# Mutating a minibinder against UPF0122 protein GX930_02095

The starting design is a helical, 93-residue minibinder that rests its third and fourth helices against the bacterial UPF0122 protein GX930_02095.

Target: MIEKLARMAMLYDFYGQLLTAKQQRMMELFYHDDLSLSEIAQEYGISRQAVYDILKRTEKILEGYERKLQLLEKFQEQEKRIARIRELVILTQETRNLDYLSHISAIIQEINELERK

Starting binder: PEELYDEFYELAKGLKGLTLEEGLEVTKAIVEAAKRMGDRDLLRAFRNQEKVFEFAIIEGRELSPEEWDELSDQGQRSSREFKARYEARLAAQ

Binder helix 3 supplies most of the interface, with R44, R47 and K51 around target D34, and F55 and I58 against target Y52. Helix 4 meets target M1.

All structures and binding outcomes here are predicted; none is measured. Each mutation is made on the template, the best design so far.

## L63→P

Q: Binder L63, in a loop, grazes target M1. How would binding shift with proline here?

A: It is predicted to weaken greatly. No reliable pose emerges, perhaps because proline constrains the loop between the two contacting helices.

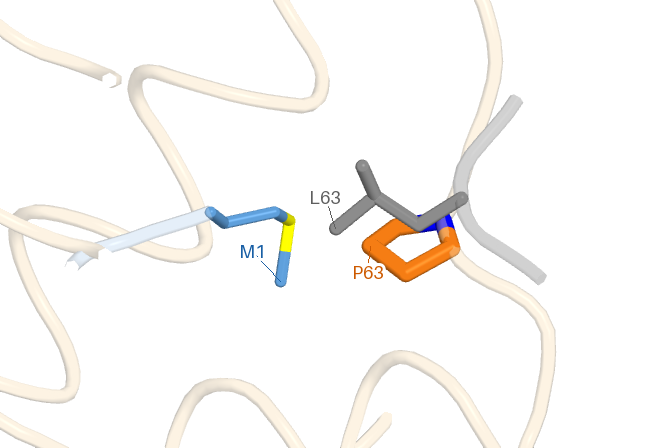
L63→P overlaid on the template's pose near target M1, with the old side chain gray, the new one orange and the target blue. Dashes in these pictures mark polar contacts in a single prediction; the description keeps to bonds found in a majority of the models.

## F55→E

Q: Binder F55 lies against target F30, L37 and Y52. Would swapping in glutamate improve the design?

A: No, a large predicted setback. The binder has no dependable placement, probably because a charge suits this hydrophobic patch poorly.

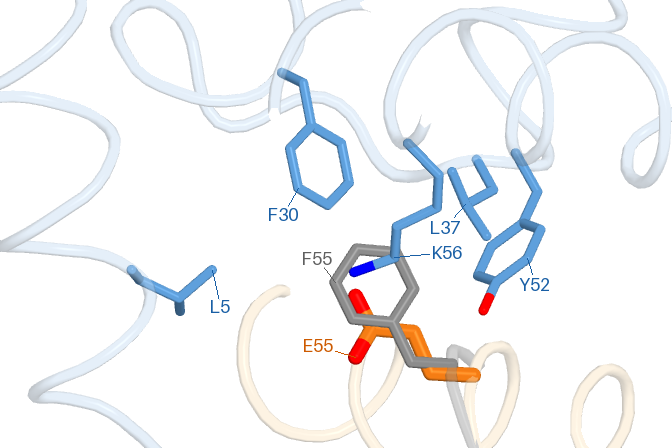
F55→E with target L5, F30, L37, Y52 and K56.

## V52→I

Q: Binder V52, on helix 3, touches target M1. What is the net effect of isoleucine?

A: A net loss in predicted binding. The pose becomes uncertain, suggesting little room for an extra carbon.

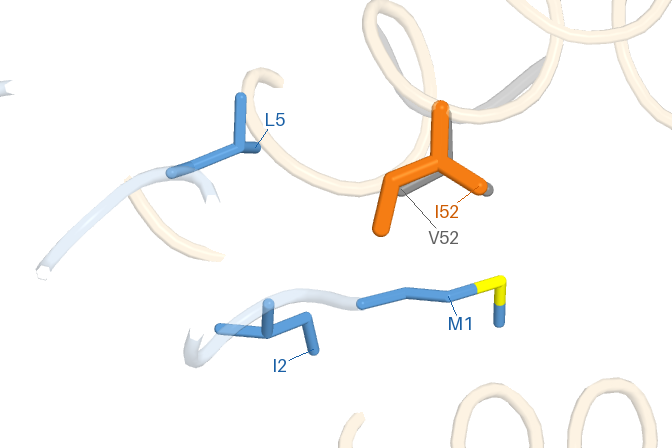
V52→I with target M1, I2 and L5.

## I58→R

Q: Binder I58 rests on target R48 and Y52. How does the arginine design compare with the template?

A: It is predicted to bind far more weakly. No clear pose is found, and repulsion from target R48 is a plausible cause.

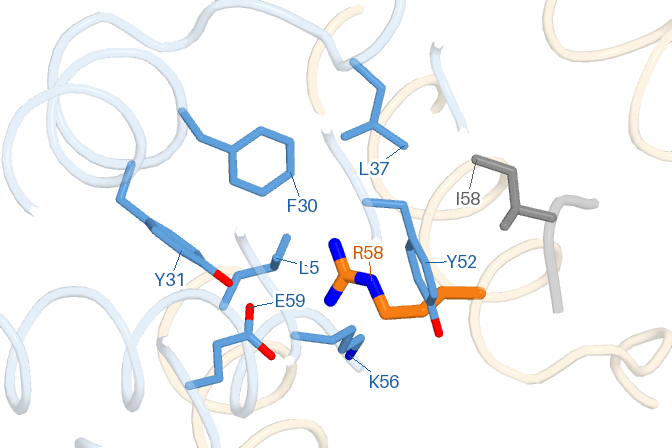
I58→R overlaid on the template's pose, with target residues including F30, L37 and Y52.

## Q74→Y

Q: Binder Q74, on helix 4, has no consistent target contact. Does tyrosine weaken or strengthen binding?

A: It strengthens predicted binding, and this design becomes the template. Y74 reaches target I2, where its ring likely extends the hydrophobic interface.

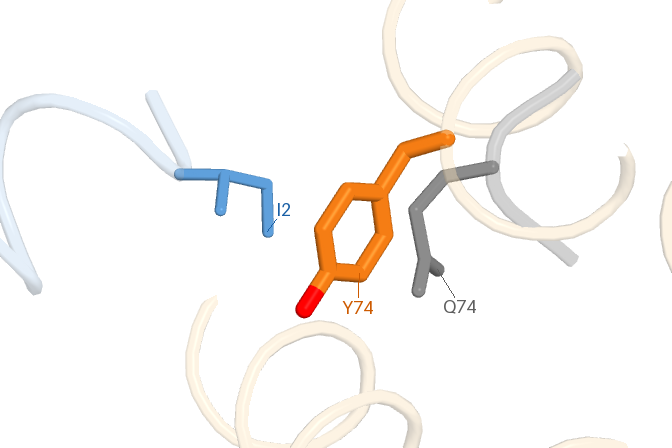
Q74→Y with target I2.

## G75→A

Q: Binder G75, on helix 4, does not engage the target. Would alanine hold the target more firmly?

A: No, about as firmly, by prediction. Alanine also makes no lasting contact. Binder N48 loses touch with target I2 while binder E70 parts from the like-charged target E3, changes that may offset each other.

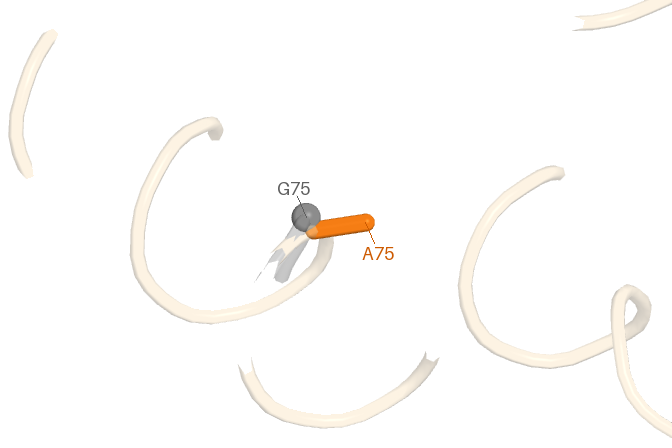
G75→A, with no target residue close enough to draw.

## Q76→M

Q: Binder Q76, also on helix 4, lacks a regular target partner. How would binding shift with methionine?

A: It is expected to stay about level. Methionine finds no partner either, so its hydrophobicity probably goes unused at the interface.

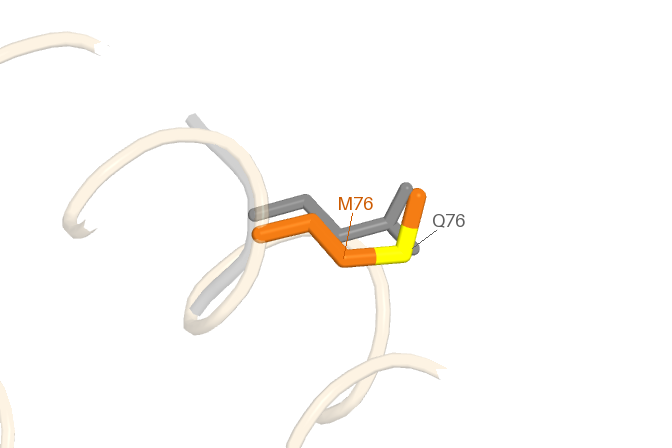
Q76→M, with no target residue nearby.

## K16→R

Q: Binder K16 sits in a loop away from the interface. Would the arginine design improve on the template?

A: No, the prediction is a lateral change. Arginine keeps the charge and likewise stays clear of the target.

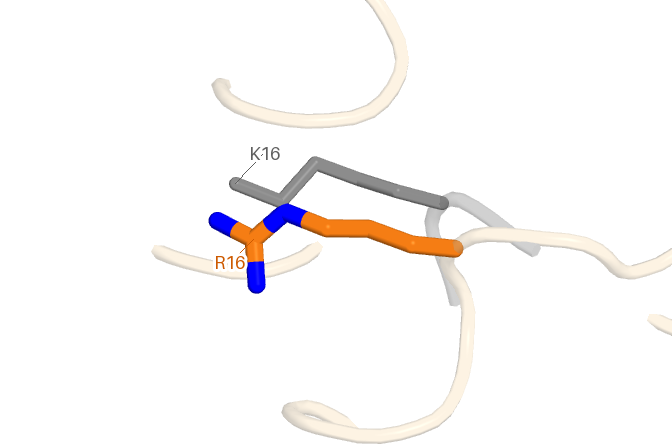
K16→R, with no target residue in range.

## V52→A

Q: What is the net effect of trimming binder V52, which touches target M1, to alanine?

A: Essentially none on predicted binding. A52 still meets M1. Binder E70 gains a hydrogen bond to the target I2 backbone and parts from target E3, while binder N48 and E54 lose packing against target I2 and S36, respectively. Given the isoleucine result, this site seems to tolerate shrinking better than growth.

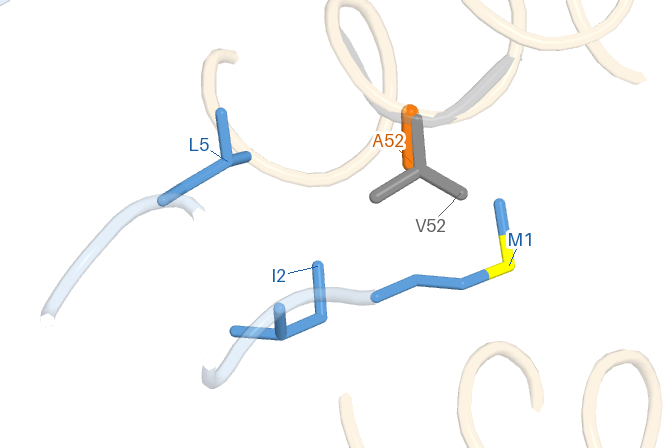
V52→A with target M1, I2 and L5.

## I58→K

Q: With lysine replacing binder I58 against target R48 and Y52, how does binding compare with the template's?

A: It is computed to be much weaker, with no trustworthy pose. Both positive replacements fare badly, suggesting that this spot beside target R48 favors uncharged packing.

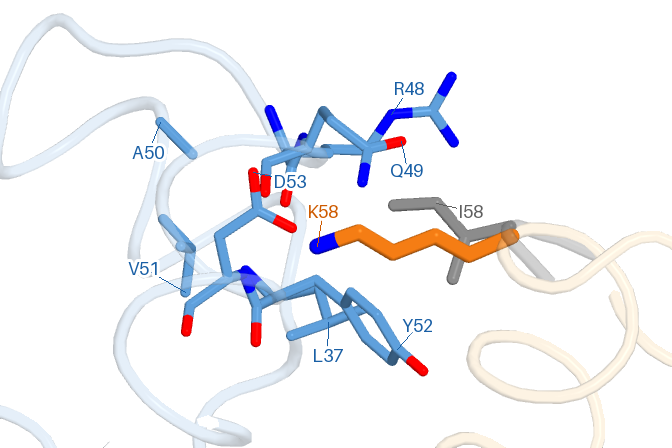
I58→K overlaid on the template's pose, with target residues including L37, R48 and Y52.

## L71→F

Q: In the template, binder L71 on helix 4 contacts target M1 and I2. Does phenylalanine weaken or strengthen binding?

A: It weakens predicted binding. F71 keeps both contacts, while binder N48 loses target I2. That same loss accompanies harmless mutations too, so the contacts do not explain the result.

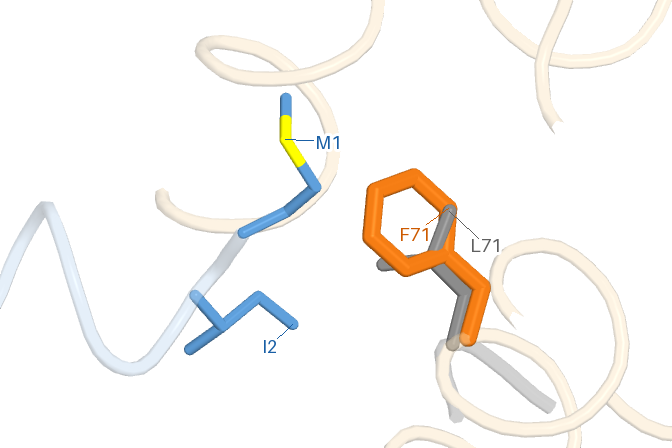
L71→F with target M1 and I2.

## Q49→V

Q: Binder Q49, on helix 3, only brushes target I2. Would valine leave the target more firmly bound?

A: Yes, more firmly in the prediction, and V49 joins Y74 in the template. Valine still only brushes I2, and binder E70 parts from the like-charged target E3. That separation also occurs in designs that gain nothing, so the cause is unclear.

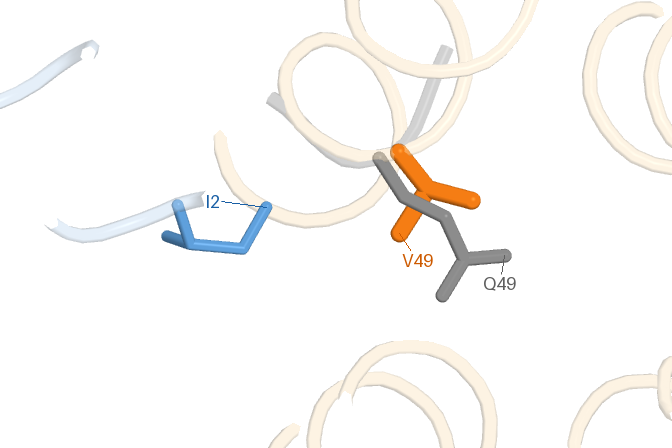
Q49→V with target I2.

## R44→D

Q: Binder R44 packs and forms a salt bridge with target D34, and hydrogen-bonds to the target H32 backbone. How would binding shift with aspartate?

A: It is predicted to weaken. Those contacts vanish, and D44 puts a negative charge beside target D34, likely turning attraction into repulsion.

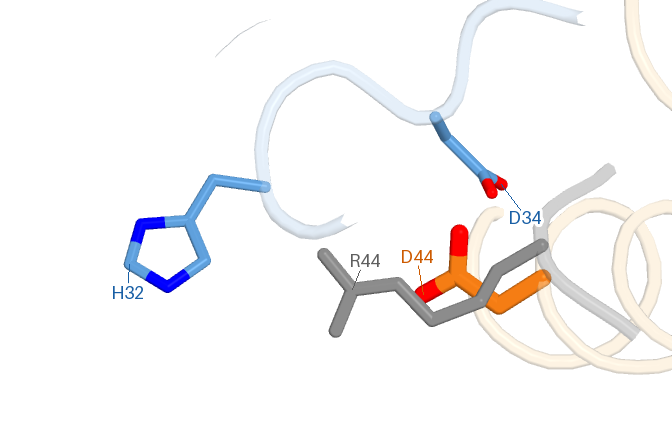
R44→D with target H32 and D34.

## L71→Y

Q: Binder L71 still leans on target M1 and I2. Would swapping in tyrosine improve the design?

A: No, predicted binding is about the same. Y71 retains both contacts, though binder E67 loses target M1. Since tyrosine is tolerated, ring size alone seems not to explain phenylalanine's setback.

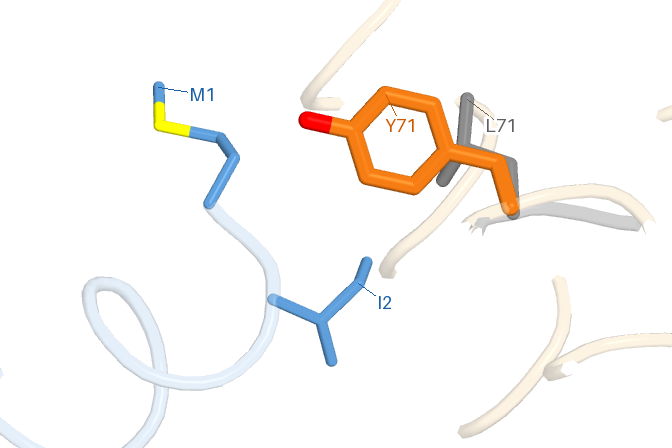
L71→Y with target M1 and I2.

## Y74→F

Q: Binder Y74 sits against target I2. What is the net effect of phenylalanine?

A: No appreciable change in computed binding. F74 keeps the contact, suggesting that the ring matters and the hydroxyl is dispensable. The template retains tyrosine.

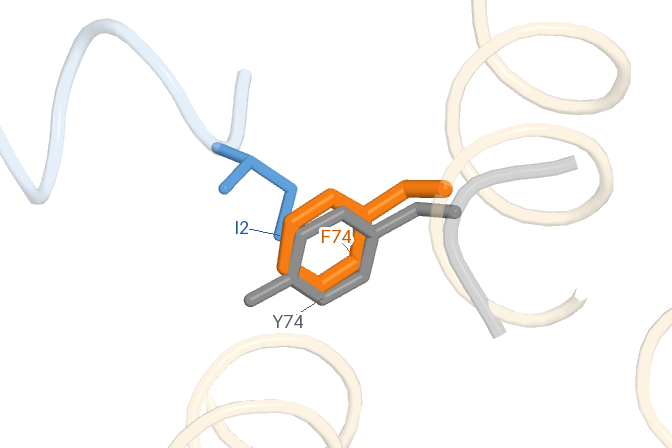
Y74→F with target I2.

## N48→S

Q: Binder N48, on helix 3, meets target I2 and L5. How does the serine design compare?

A: It is predicted to bind much as the template does. The shorter serine only skims both residues, so close packing here probably contributes little.

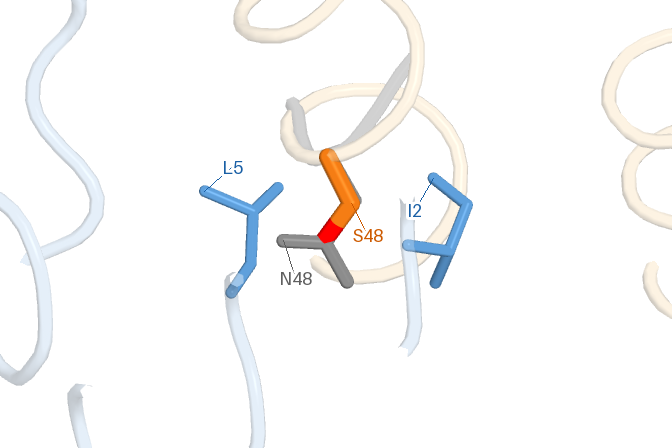
N48→S with target I2 and L5.

## L43→F

Q: Binder L43, on helix 3, makes no sustained target contact. Does phenylalanine weaken or strengthen binding?

A: It strengthens modelled binding, and F43 is carried into the template. The larger side chain reaches target D34, probably adding packing around a residue that binder R44 and R47 already hold.

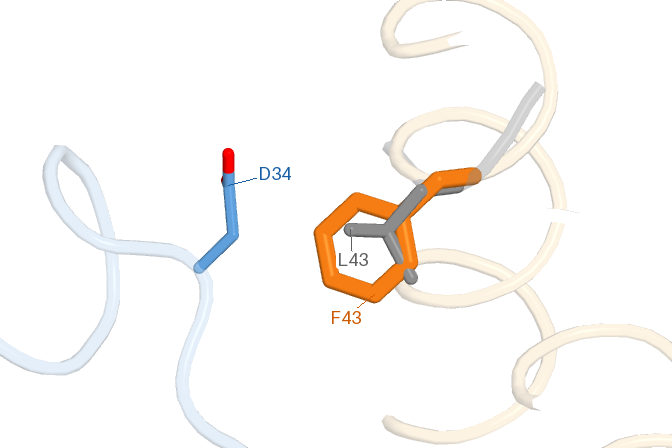
L43→F with target D34.

## E50→R

Q: Binder E50, on helix 3, lightly touches target S36. Would arginine hold the target more firmly?

A: No, far less firmly, by prediction. R50 forms a salt bridge with target D34, but binder R44 loses its own bridge and packing there. The arginines may compete in an already positive cluster. New contacts, from binder I58 to target L37 and Q49 and from binder E70 to the target M1 backbone, do not compensate.

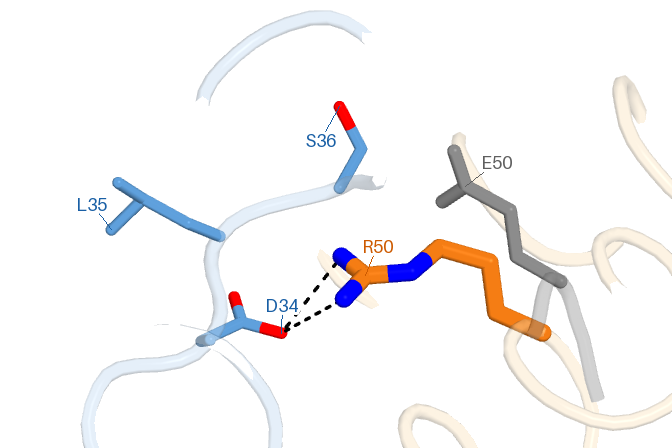
E50→R with target D34, L35 and S36.

## L4→R

Q: Binder L4, on helix 1, lies outside the interface. How would binding shift with arginine?

A: No real shift is predicted. R4 is apparently too distant from the target for its charge to matter.

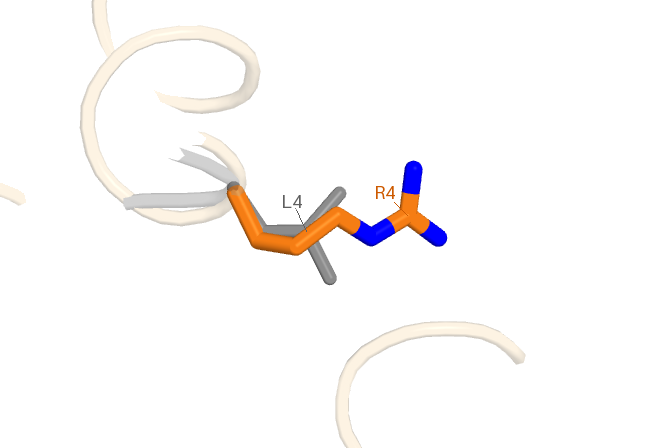
L4→R, with no target residue near enough to show.

## The resulting design

The best design carries Q74→Y, Q49→V and L43→F. It is predicted to bind far better than the start, with a confidently modelled interface.

Final binder: PEELYDEFYELAKGLKGLTLEEGLEVTKAIVEAAKRMGDRDLFRAFRNVEKVFEFAIIEGRELSPEEWDELSDYGQRSSREFKARYEARLAAQ

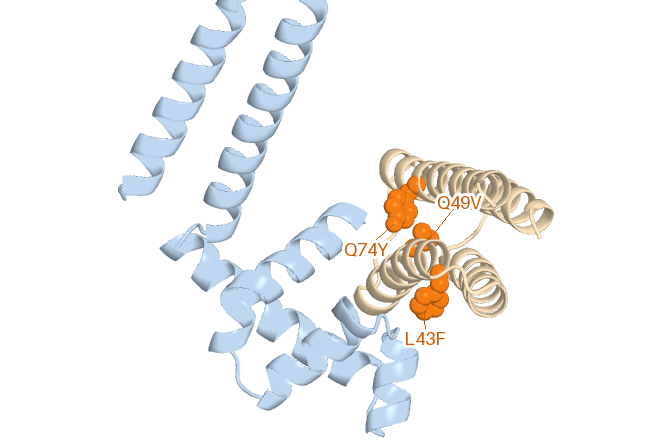
The final complex, with the target pale blue, the binder pale orange and the side chains changed by L43→F, Q49→V and Q74→Y as orange spheres.

## What this target wants

The predictions favor hydrophobic anchors on binder helix 3: F55 against target L5, F30, L37 and Y52, and I58 against target R48 and Y52. Around target D34, they favor a positive side chain at binder position 44 and phenylalanine at 43. Binder R47, K51, E54 and E59 supply hydrogen bonds, though no mutation tests them.

Near target M1 and I2, the predictions favor an aromatic ring at binder position 74, valine at 49, valine or alanine at 52, and leucine or tyrosine at 71.

In the binder, they disfavor glutamate at 55, positive charge at 58, aspartate at 44, arginine at 50, proline at 63, isoleucine at 52 and phenylalanine at 71. The mutations at 4, 16, 75 and 76, all out of the target's reach, make little predicted difference.